User: Which surface does this 63-residue minibinder cover on its target, a bacterial enoyl-CoA hydratase/isomerase family protein?

Target: MLPWTMKKPVIAAVQGHVMGGGCELVMLCDLTIAADNASFGEPEVRFSSVGPALVMPMIIGYKKARELLYFGDTIDAGTALALGMVNRVVPLAELREASLRWAKRLSLISPEALYATKRAINRGADAAGFRTAIYAGLDVVGPLYATKTEFGQKFREMVATEGVPAAVRWRAAQFKE

Starting binder: NDDDIVLVDFISPAFPDDPDKILVISKGVNAPEERQFTILFDGPLSYVYDKDGKEVPIEEVFQ

The two are predicted to dock like this:
Amino acid sequence: MLPWTMKKPVIAAVQGHVMGGGCELVMLCDLTIAADNASFGEPEVRFSSVGPALVMPMIIGYKKARELLYFGDTIDAGTALALGMVNRVVPLAELREASLRWAKRLSLISPEALYATKRAINRGADAAGFRTAIYAGLDVVGPLYATKTEFGQKFREMVATEGVPAAVRWRAAQFKE
Amino acid sequence: NDDDIVLVDFISPAFPDDPDKILVISKGVNAPEERQFTILFDGPLSYVYDKDGKEVPIEEVFQ
């Protein structure tokens, strides 16, 4: 649950393709600023897997989260902003300066006030079932990783014989029109 | 210092031959130096490596 549980506020500055576990880790950061080239998603379902996508419904609501998680689709930075998944979008060339400026502005606030505010928010989330939902979702993930599916076996065989890039291209080709 | 804001850059793809790896650059907002990490995701598991390739706890990313 780091960075969610730590005292310090964490600002994520994101560029490029933020997928799977990276998407989950970014959503656990307190604030996110994204470059306009950023995309987000958890496409694990396309590979007969499931990520720990337990945070996404709490961030963007259940309807949109289900759409992304069931289809394995991705969204661009503008859509992520509109959904409340990220706080700001800037041009890629400006990302570093904008993120530093934002972090320096936040640092004007008393660290004690920030820690207390973050802790209060997180305790409220726990009271609303956030931690319970995470543990319940993890109980589902374990059986899938132990289960051999015909599709998952074919993907793993292709990884073993032709390597990861080839297996990913093969899988992606299945979703062409 | 526990009182600092942490800025973490997430960069992906950063490794063309390994799309499951992401480059992470972490900086306390008042710290003079950046720290570089690589994070590898394997299903529900994550592995964190420092700039020298040594596996480290994920806590080091957010110090």

Expert: It covers an exposed strand and the surrounding helices and loops. The binder's first strand forms backbone hydrogen bonds with target Pro9, Ile11, Ala13 and Gln15. Binder Leu7 faces target Ser99 and Leu100, while binder Phe10, Phe41 and Phe62 gather around target Leu25. All structures and outcomes here are computed, not measured, with each effect inferred from how a model rates the interface. Each trial modifies the template, the best design so far.

User: What do I5V, S12P and P19Y do in the first trial?

Expert: They bring a predicted gain and form the new template. Binder Val5 keeps isoleucine's contacts and adds target Ala103. Binder Pro12 trades serine's hydrogen bonds to target His17 for packing along target Gln15 to His17, and binder Tyr19 reaches target Met19 and Pro43. Added packing may outweigh the lost hydrogen bonds, but no substitution is isolated.

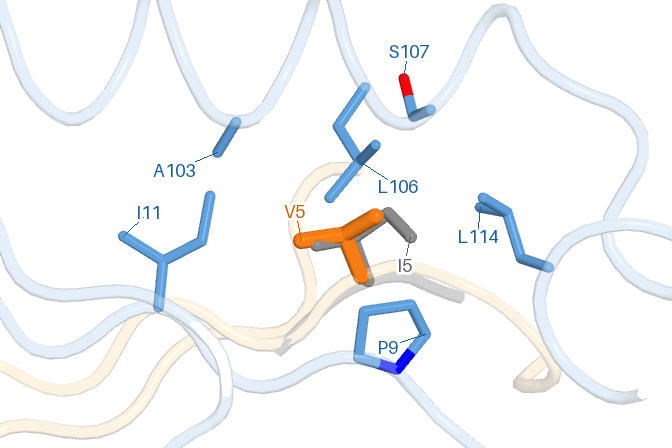
I5V near target Ala103 and Leu106, with the old binder overlaid on the new pose, the old side chain gray, the new orange and target residues blue. Only one of the repeated predictions is pictured each time, with dashes for its possible hydrogen bonds; the text goes by what most predictions agree on, which may be fewer bonds.

User: What about V6A, V29F and E34K?

Expert: The predicted loss is large. Binder Glu34 forms a salt bridge with target Arg96, which the like-charged lysine cannot replace. Binder Ala6 retains the strand pairing and Phe29 adds target Leu100 and Ser107, so the charge reversal is a plausible, unproven cause.

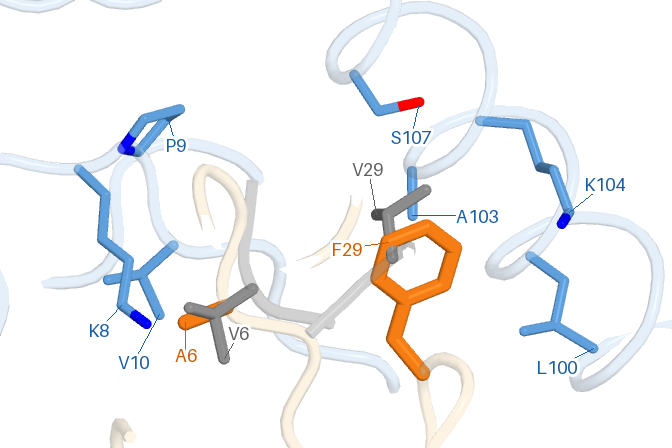
V6A and V29F with target Lys8, Val10, Ala103 and Lys104.

User: And L7F, F10L and I11Q?

Expert: This variant is a far poorer predicted binder. Binder Phe10 fills a hydrophobic pocket of target Ala12, Val14, Leu25, Val26 and Cys29; leucine packs against only Val14. Binder Gln11 merely grazes target Gln15, and binder Phe7 exchanges target Ile11 for Ala13. The underfilled pocket probably contributes.

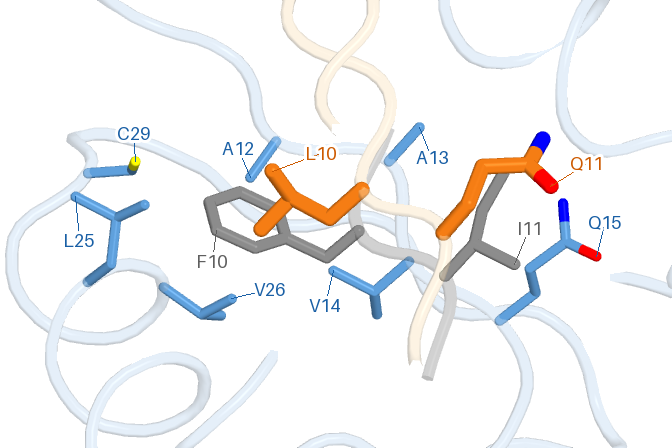
F10L and I11Q with target Val14, Gln15 and Leu25.

User: How does F10M fare alone?

Expert: It is predicted to weaken binding. Methionine reaches most of the pocket but misses target Cys29, and elsewhere binder Phe41 loses a backbone hydrogen bond to target Arg171. A flexible chain seems to fill this space less well than a broad, rigid ring.

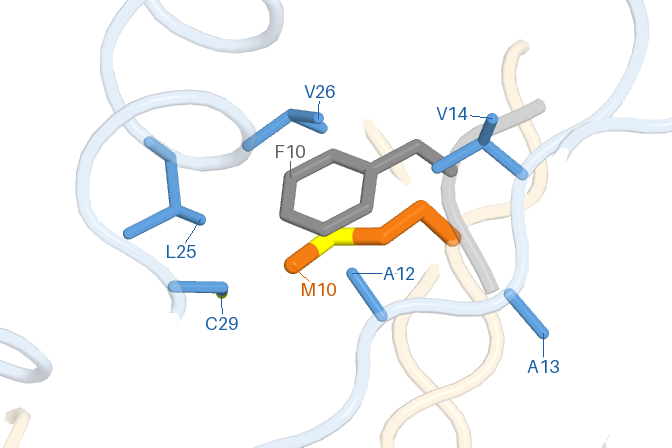
F10M among target Val14, Leu25, Val26 and Cys29.

User: What follows from D3E, L7V and I39P?

Expert: A large predicted loss, with no reliable placement of the binder from which to read new contacts. Valine may be too short to match binder Leu7 against target Ile11, Ser99 and Leu100. Proline, lacking a backbone hydrogen-bond donor, could also disrupt the binder's third strand.

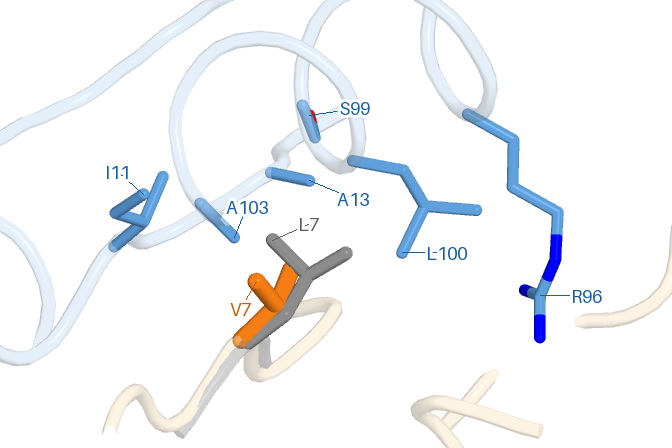
L7V with target Ile11, Ser99 and Leu100.

User: How about F41H, L45I and F62W?

Expert: The set is inferior by the score. Binder His41 keeps target Gly21 but loses Gly22 and the bond to Arg171, while binder Ile45 lets go of target Tyr145. The larger binder Trp62 adds target Leu2, Leu25 and Cys29, though its own effect cannot be separated.

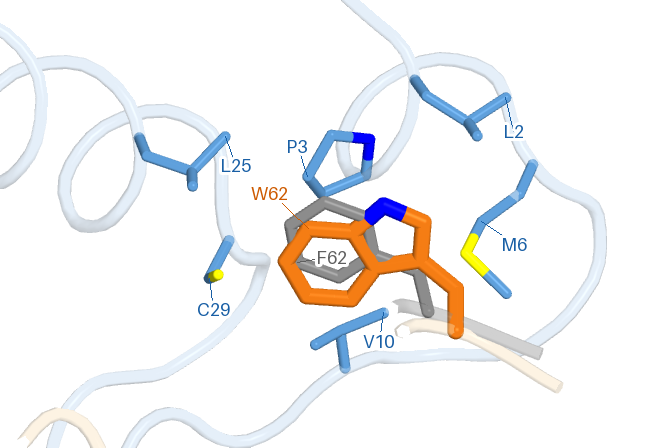
F62W among target Leu2, Met6, Leu25 and Cys29.

User: And F62L by itself?

Expert: The predicted effect is negative. Leucine still meets target Pro3, Met6 and Val10 and adds Leu2, so the contacts do not explain it. The ring's shape may suit this nonpolar patch better.

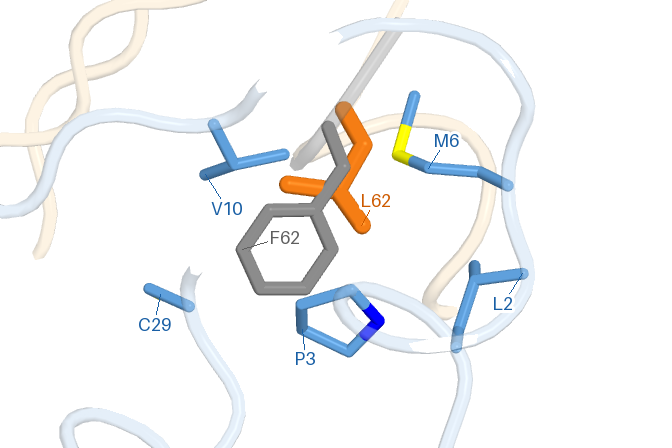
F62L beside target Pro3, Met6 and Val10.

User: What does G28N do?

Expert: It is predicted to strengthen binding and joins the template. Glycine in the binder's second strand has no stable contact, whereas asparagine's amide hydrogen-bonds to target Lys8. Nearby, binder Asn30 gains a bond to target Ser107. These changes may offset lost contacts elsewhere, including binder Leu40 with target Phe155.

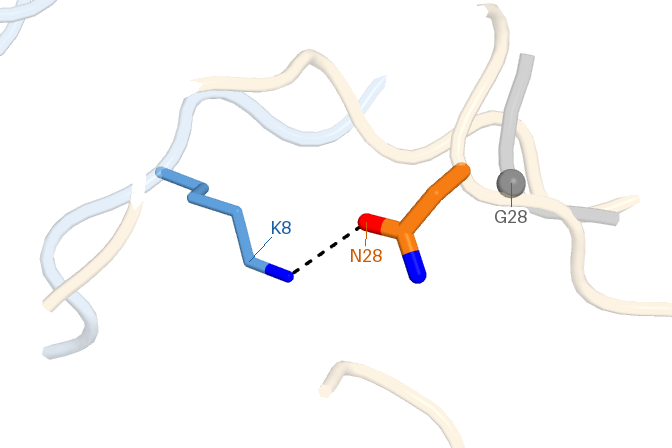
G28N beside target Lys8.

User: What happens with F10M, I11F and F62M?

Expert: They are far inferior by the score. Binder Met10 loses target Ala12 and Cys29, binder Met62 swaps target Leu25 for Leu2, and binder Phe11 stays against target Gln15. F10M is already unfavorable alone, and removing another aromatic ring may compound it.

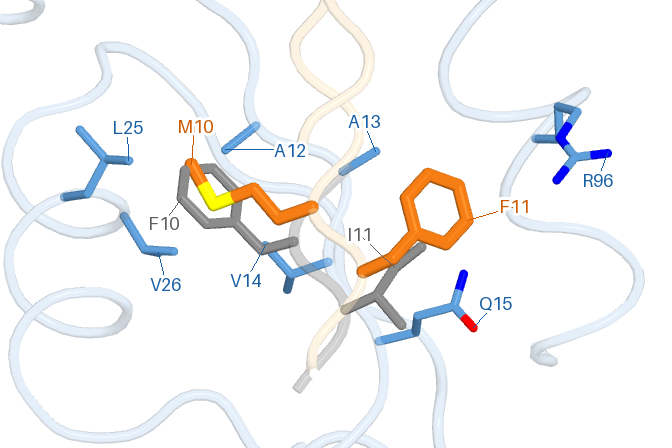
F10M and I11F with target Ala12, Val14 and Gln15.

User: And S46Y?

Expert: Predicted binding is essentially unchanged, so the template stays. Neither side chain at this position in the binder's fourth strand steadily touches the target, which probably explains the indifference.

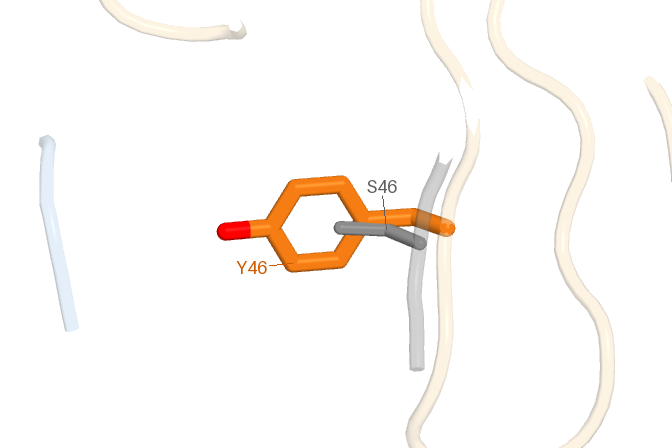
S46Y, with no target residue close enough to draw.

User: What of L7P, D18G and F41M?

Expert: The predicted effect is strongly negative, and the binder's position becomes uncertain. Proline replaces binder Leu7 within the strand that pairs with the target and could distort it. The template's packing of Asp18 against target Val168, and of its Phe41 against target Gly21 and Gly22, is also at stake.

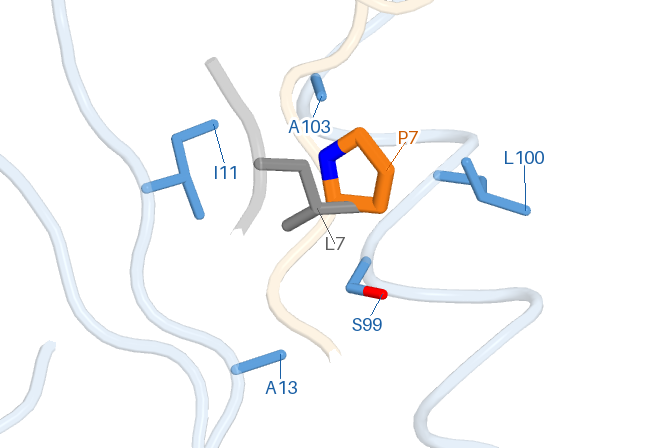
L7P overlaid on the template's pose, near target Ile11, Ser99 and Leu100.

User: Does D20N change anything?

Expert: The predicted effect is neutral, and it is not carried forward. Removing the charge from binder Asp20 ends its salt bridge with target Arg171, suggesting that this pair adds little here.

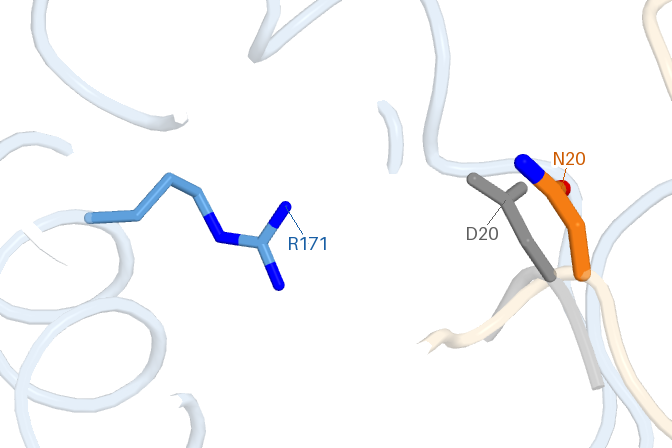
D20N beside target Arg171.

User: How do N1D, P12T and E34D compare?

Expert: They make a much poorer predicted binder. Binder Thr12 keeps target His17 but loses proline's packing against Gln15 and Gly16. Binder Asp34 remains acidic yet loses the salt bridge to target Arg96, probably for lack of reach. Binder Asp1 only brushes target Lys8. Either loss could matter.

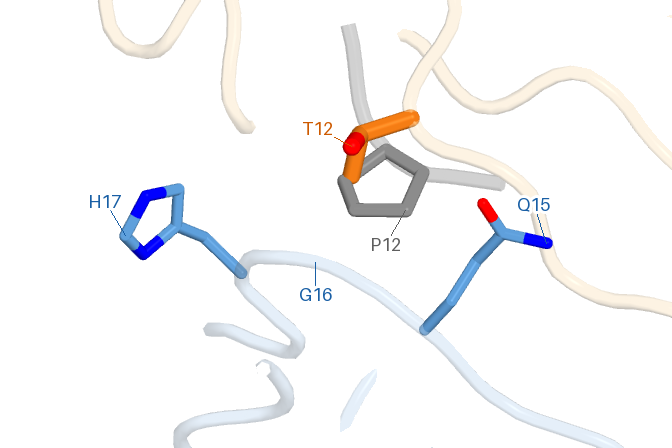
P12T with target Gln15, Gly16 and His17.

User: What about V6L, D9E and L40F?

Expert: This combination is superior by the score and becomes the template. Binder Leu6 keeps the strand pairing and extends to target Val10, while binder Glu9 preserves aspartate's salt bridge with target Arg96. Binder Phe40 settles against target Val164 and Val168, where leucine has no stable contact, and binder Phe41 regains its bond to target Arg171. Greater hydrophobic coverage is a reasonable explanation.

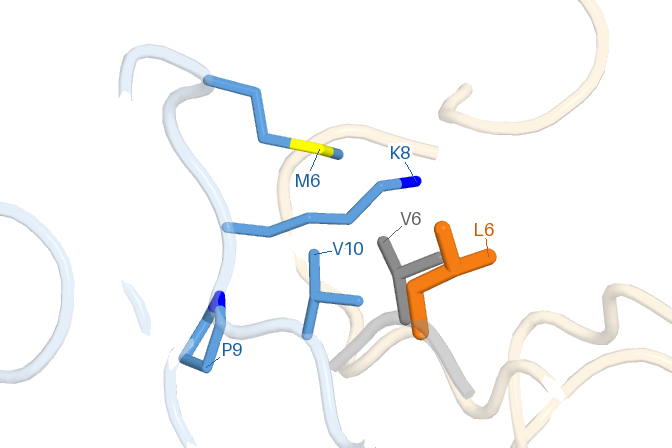
V6L beside target Lys8, Pro9 and Val10.

User: And I11T, D20M and K27V?

Expert: They are predicted to weaken binding greatly. Binder Thr11 scarcely reaches target Gln15, and binder Val27 meets target Ala103 instead of Leu100. Binder Met20 leaves target Arg171 for Val18 and Gly22, while binder Tyr19 loses target Met19 and Pro43. Since D20N is neutral, disturbed packing seems a likelier cause than the missing salt bridge.

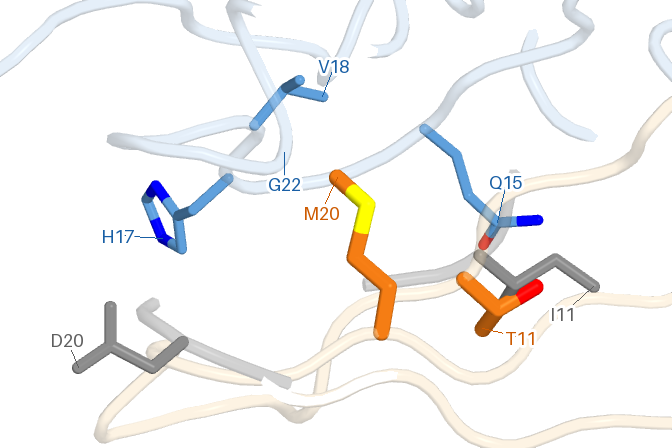
D20M and I11T near target Gln15, Val18 and Gly22, with the old binder overlaid on the new pose.

User: What is the effect of N28S?

Expert: It gives a large predicted loss. The shorter serine still hydrogen-bonds to target Lys8, although binder Asp2 loses contact with target Lys7. These modest differences do not explain the size of the drop.

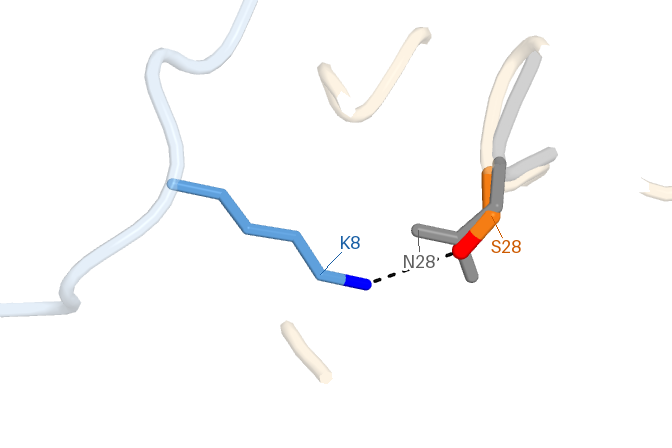
N28S beside target Lys8.

User: How do V8M, P12H and N30W fare?

Expert: The result is far inferior by the score. Binder Met8 adds target Val10, and binder His12 hydrogen-bonds to target Gln15. However, binder Trp30 replaces a hydrogen bond to target Lys104 with packing, and the binder's first two residues lose their hold on target Lys7 and Lys8. The bulkier side chains may shift the fit, but the cause is unclear.

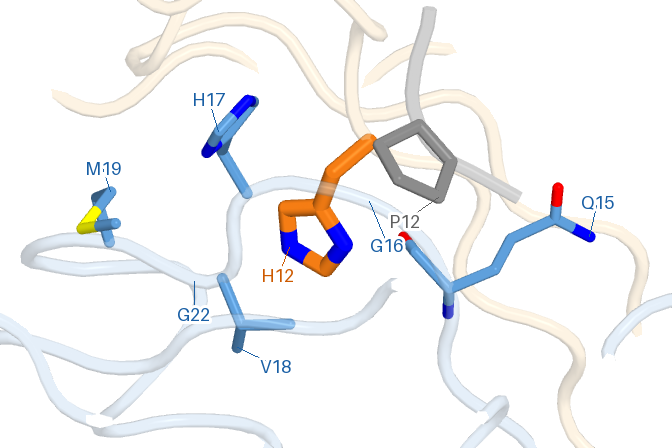
P12H with target Gln15, Gly16, His17 and Val18.

User: What about N1H, L6V and F40L?

Expert: Their predicted effect is negative. Binder Val6 gives up target Val10, binder Leu40 gives up target Val164 and Val168, and binder His1 lacks asparagine's backbone bond to target Lys8. This fits a benefit from the larger hydrophobic residues, without isolating either.

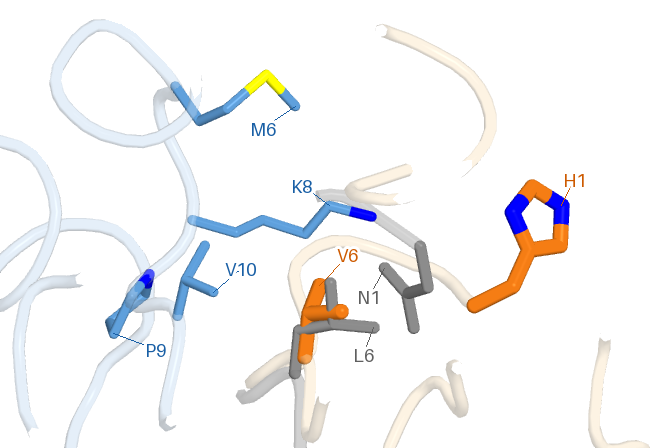
L6V and N1H with target Lys8, Pro9 and Val10.

User: And N1Q, V5F and F40L?

Expert: Together they make a far poorer predicted binder. Binder Gln1 loses the bond to target Lys8, and binder Leu40 again leaves the target's valine pair. Binder Phe5 exchanges target Ile11 for Pro9, while binder Asn30 loses its bond to target Ser107. The steeper drop than in the previous trial hints that phenylalanine is too bulky at binder position 5.

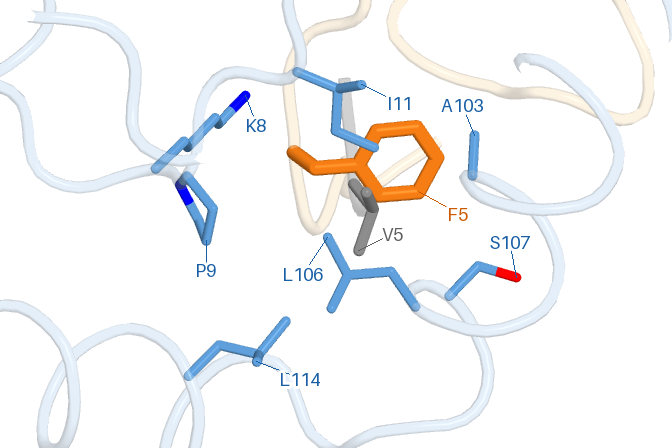
V5F among target Pro9, Ile11, Leu106 and Ser107.

User: Which design is best overall?

Expert: The template carrying I5V, V6L, D9E, S12P, P19Y, G28N and L40F. It is a far better predicted binder than the start, with a confidently modelled interface.

Final binder: NDDDVLLVEFIPPAFPDDYDKILVISKNVNAPEERQFTIFFDGPLSYVYDKDGKEVPIEEVFQ

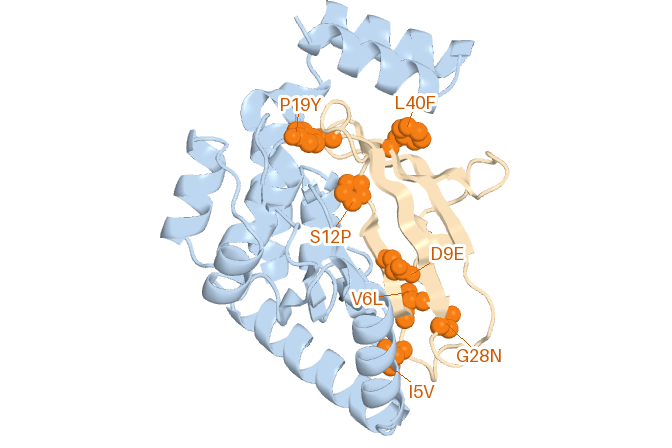
The final complex, with the target pale blue, the binder pale orange and side chains that differ from the start as orange spheres.

User: What does this target want from a binder?

Expert: The predictions favor a strand whose positions 6, 8 and 10 pair with the backbone of target Pro9, Ile11 and Ala13, surrounded by well-fitted hydrophobic side chains. Single substitutions give the firmest support to binder Phe10 in the pocket between target Val14 and Cys29, binder Phe62 against target Pro3 and Met6, and binder Asn28 beside target Lys8.

Combined substitutions suggest, less firmly, that the binder benefits from compact Val5, leucines at 6 and 7, Ile11, Pro12, and aromatic rings at 19, 40 and 41, with Glu34 long enough to reach target Arg96. Binder position 46 tolerates tyrosine, and position 20 tolerates asparagine.

The predictions disfavor leucine or methionine in place of binder Phe10 or Phe62, and serine in place of binder Asn28. More tentatively, they argue against prolines within the binder's strands, bulk at its position 5, and shortening or reversing the charge of its Glu34.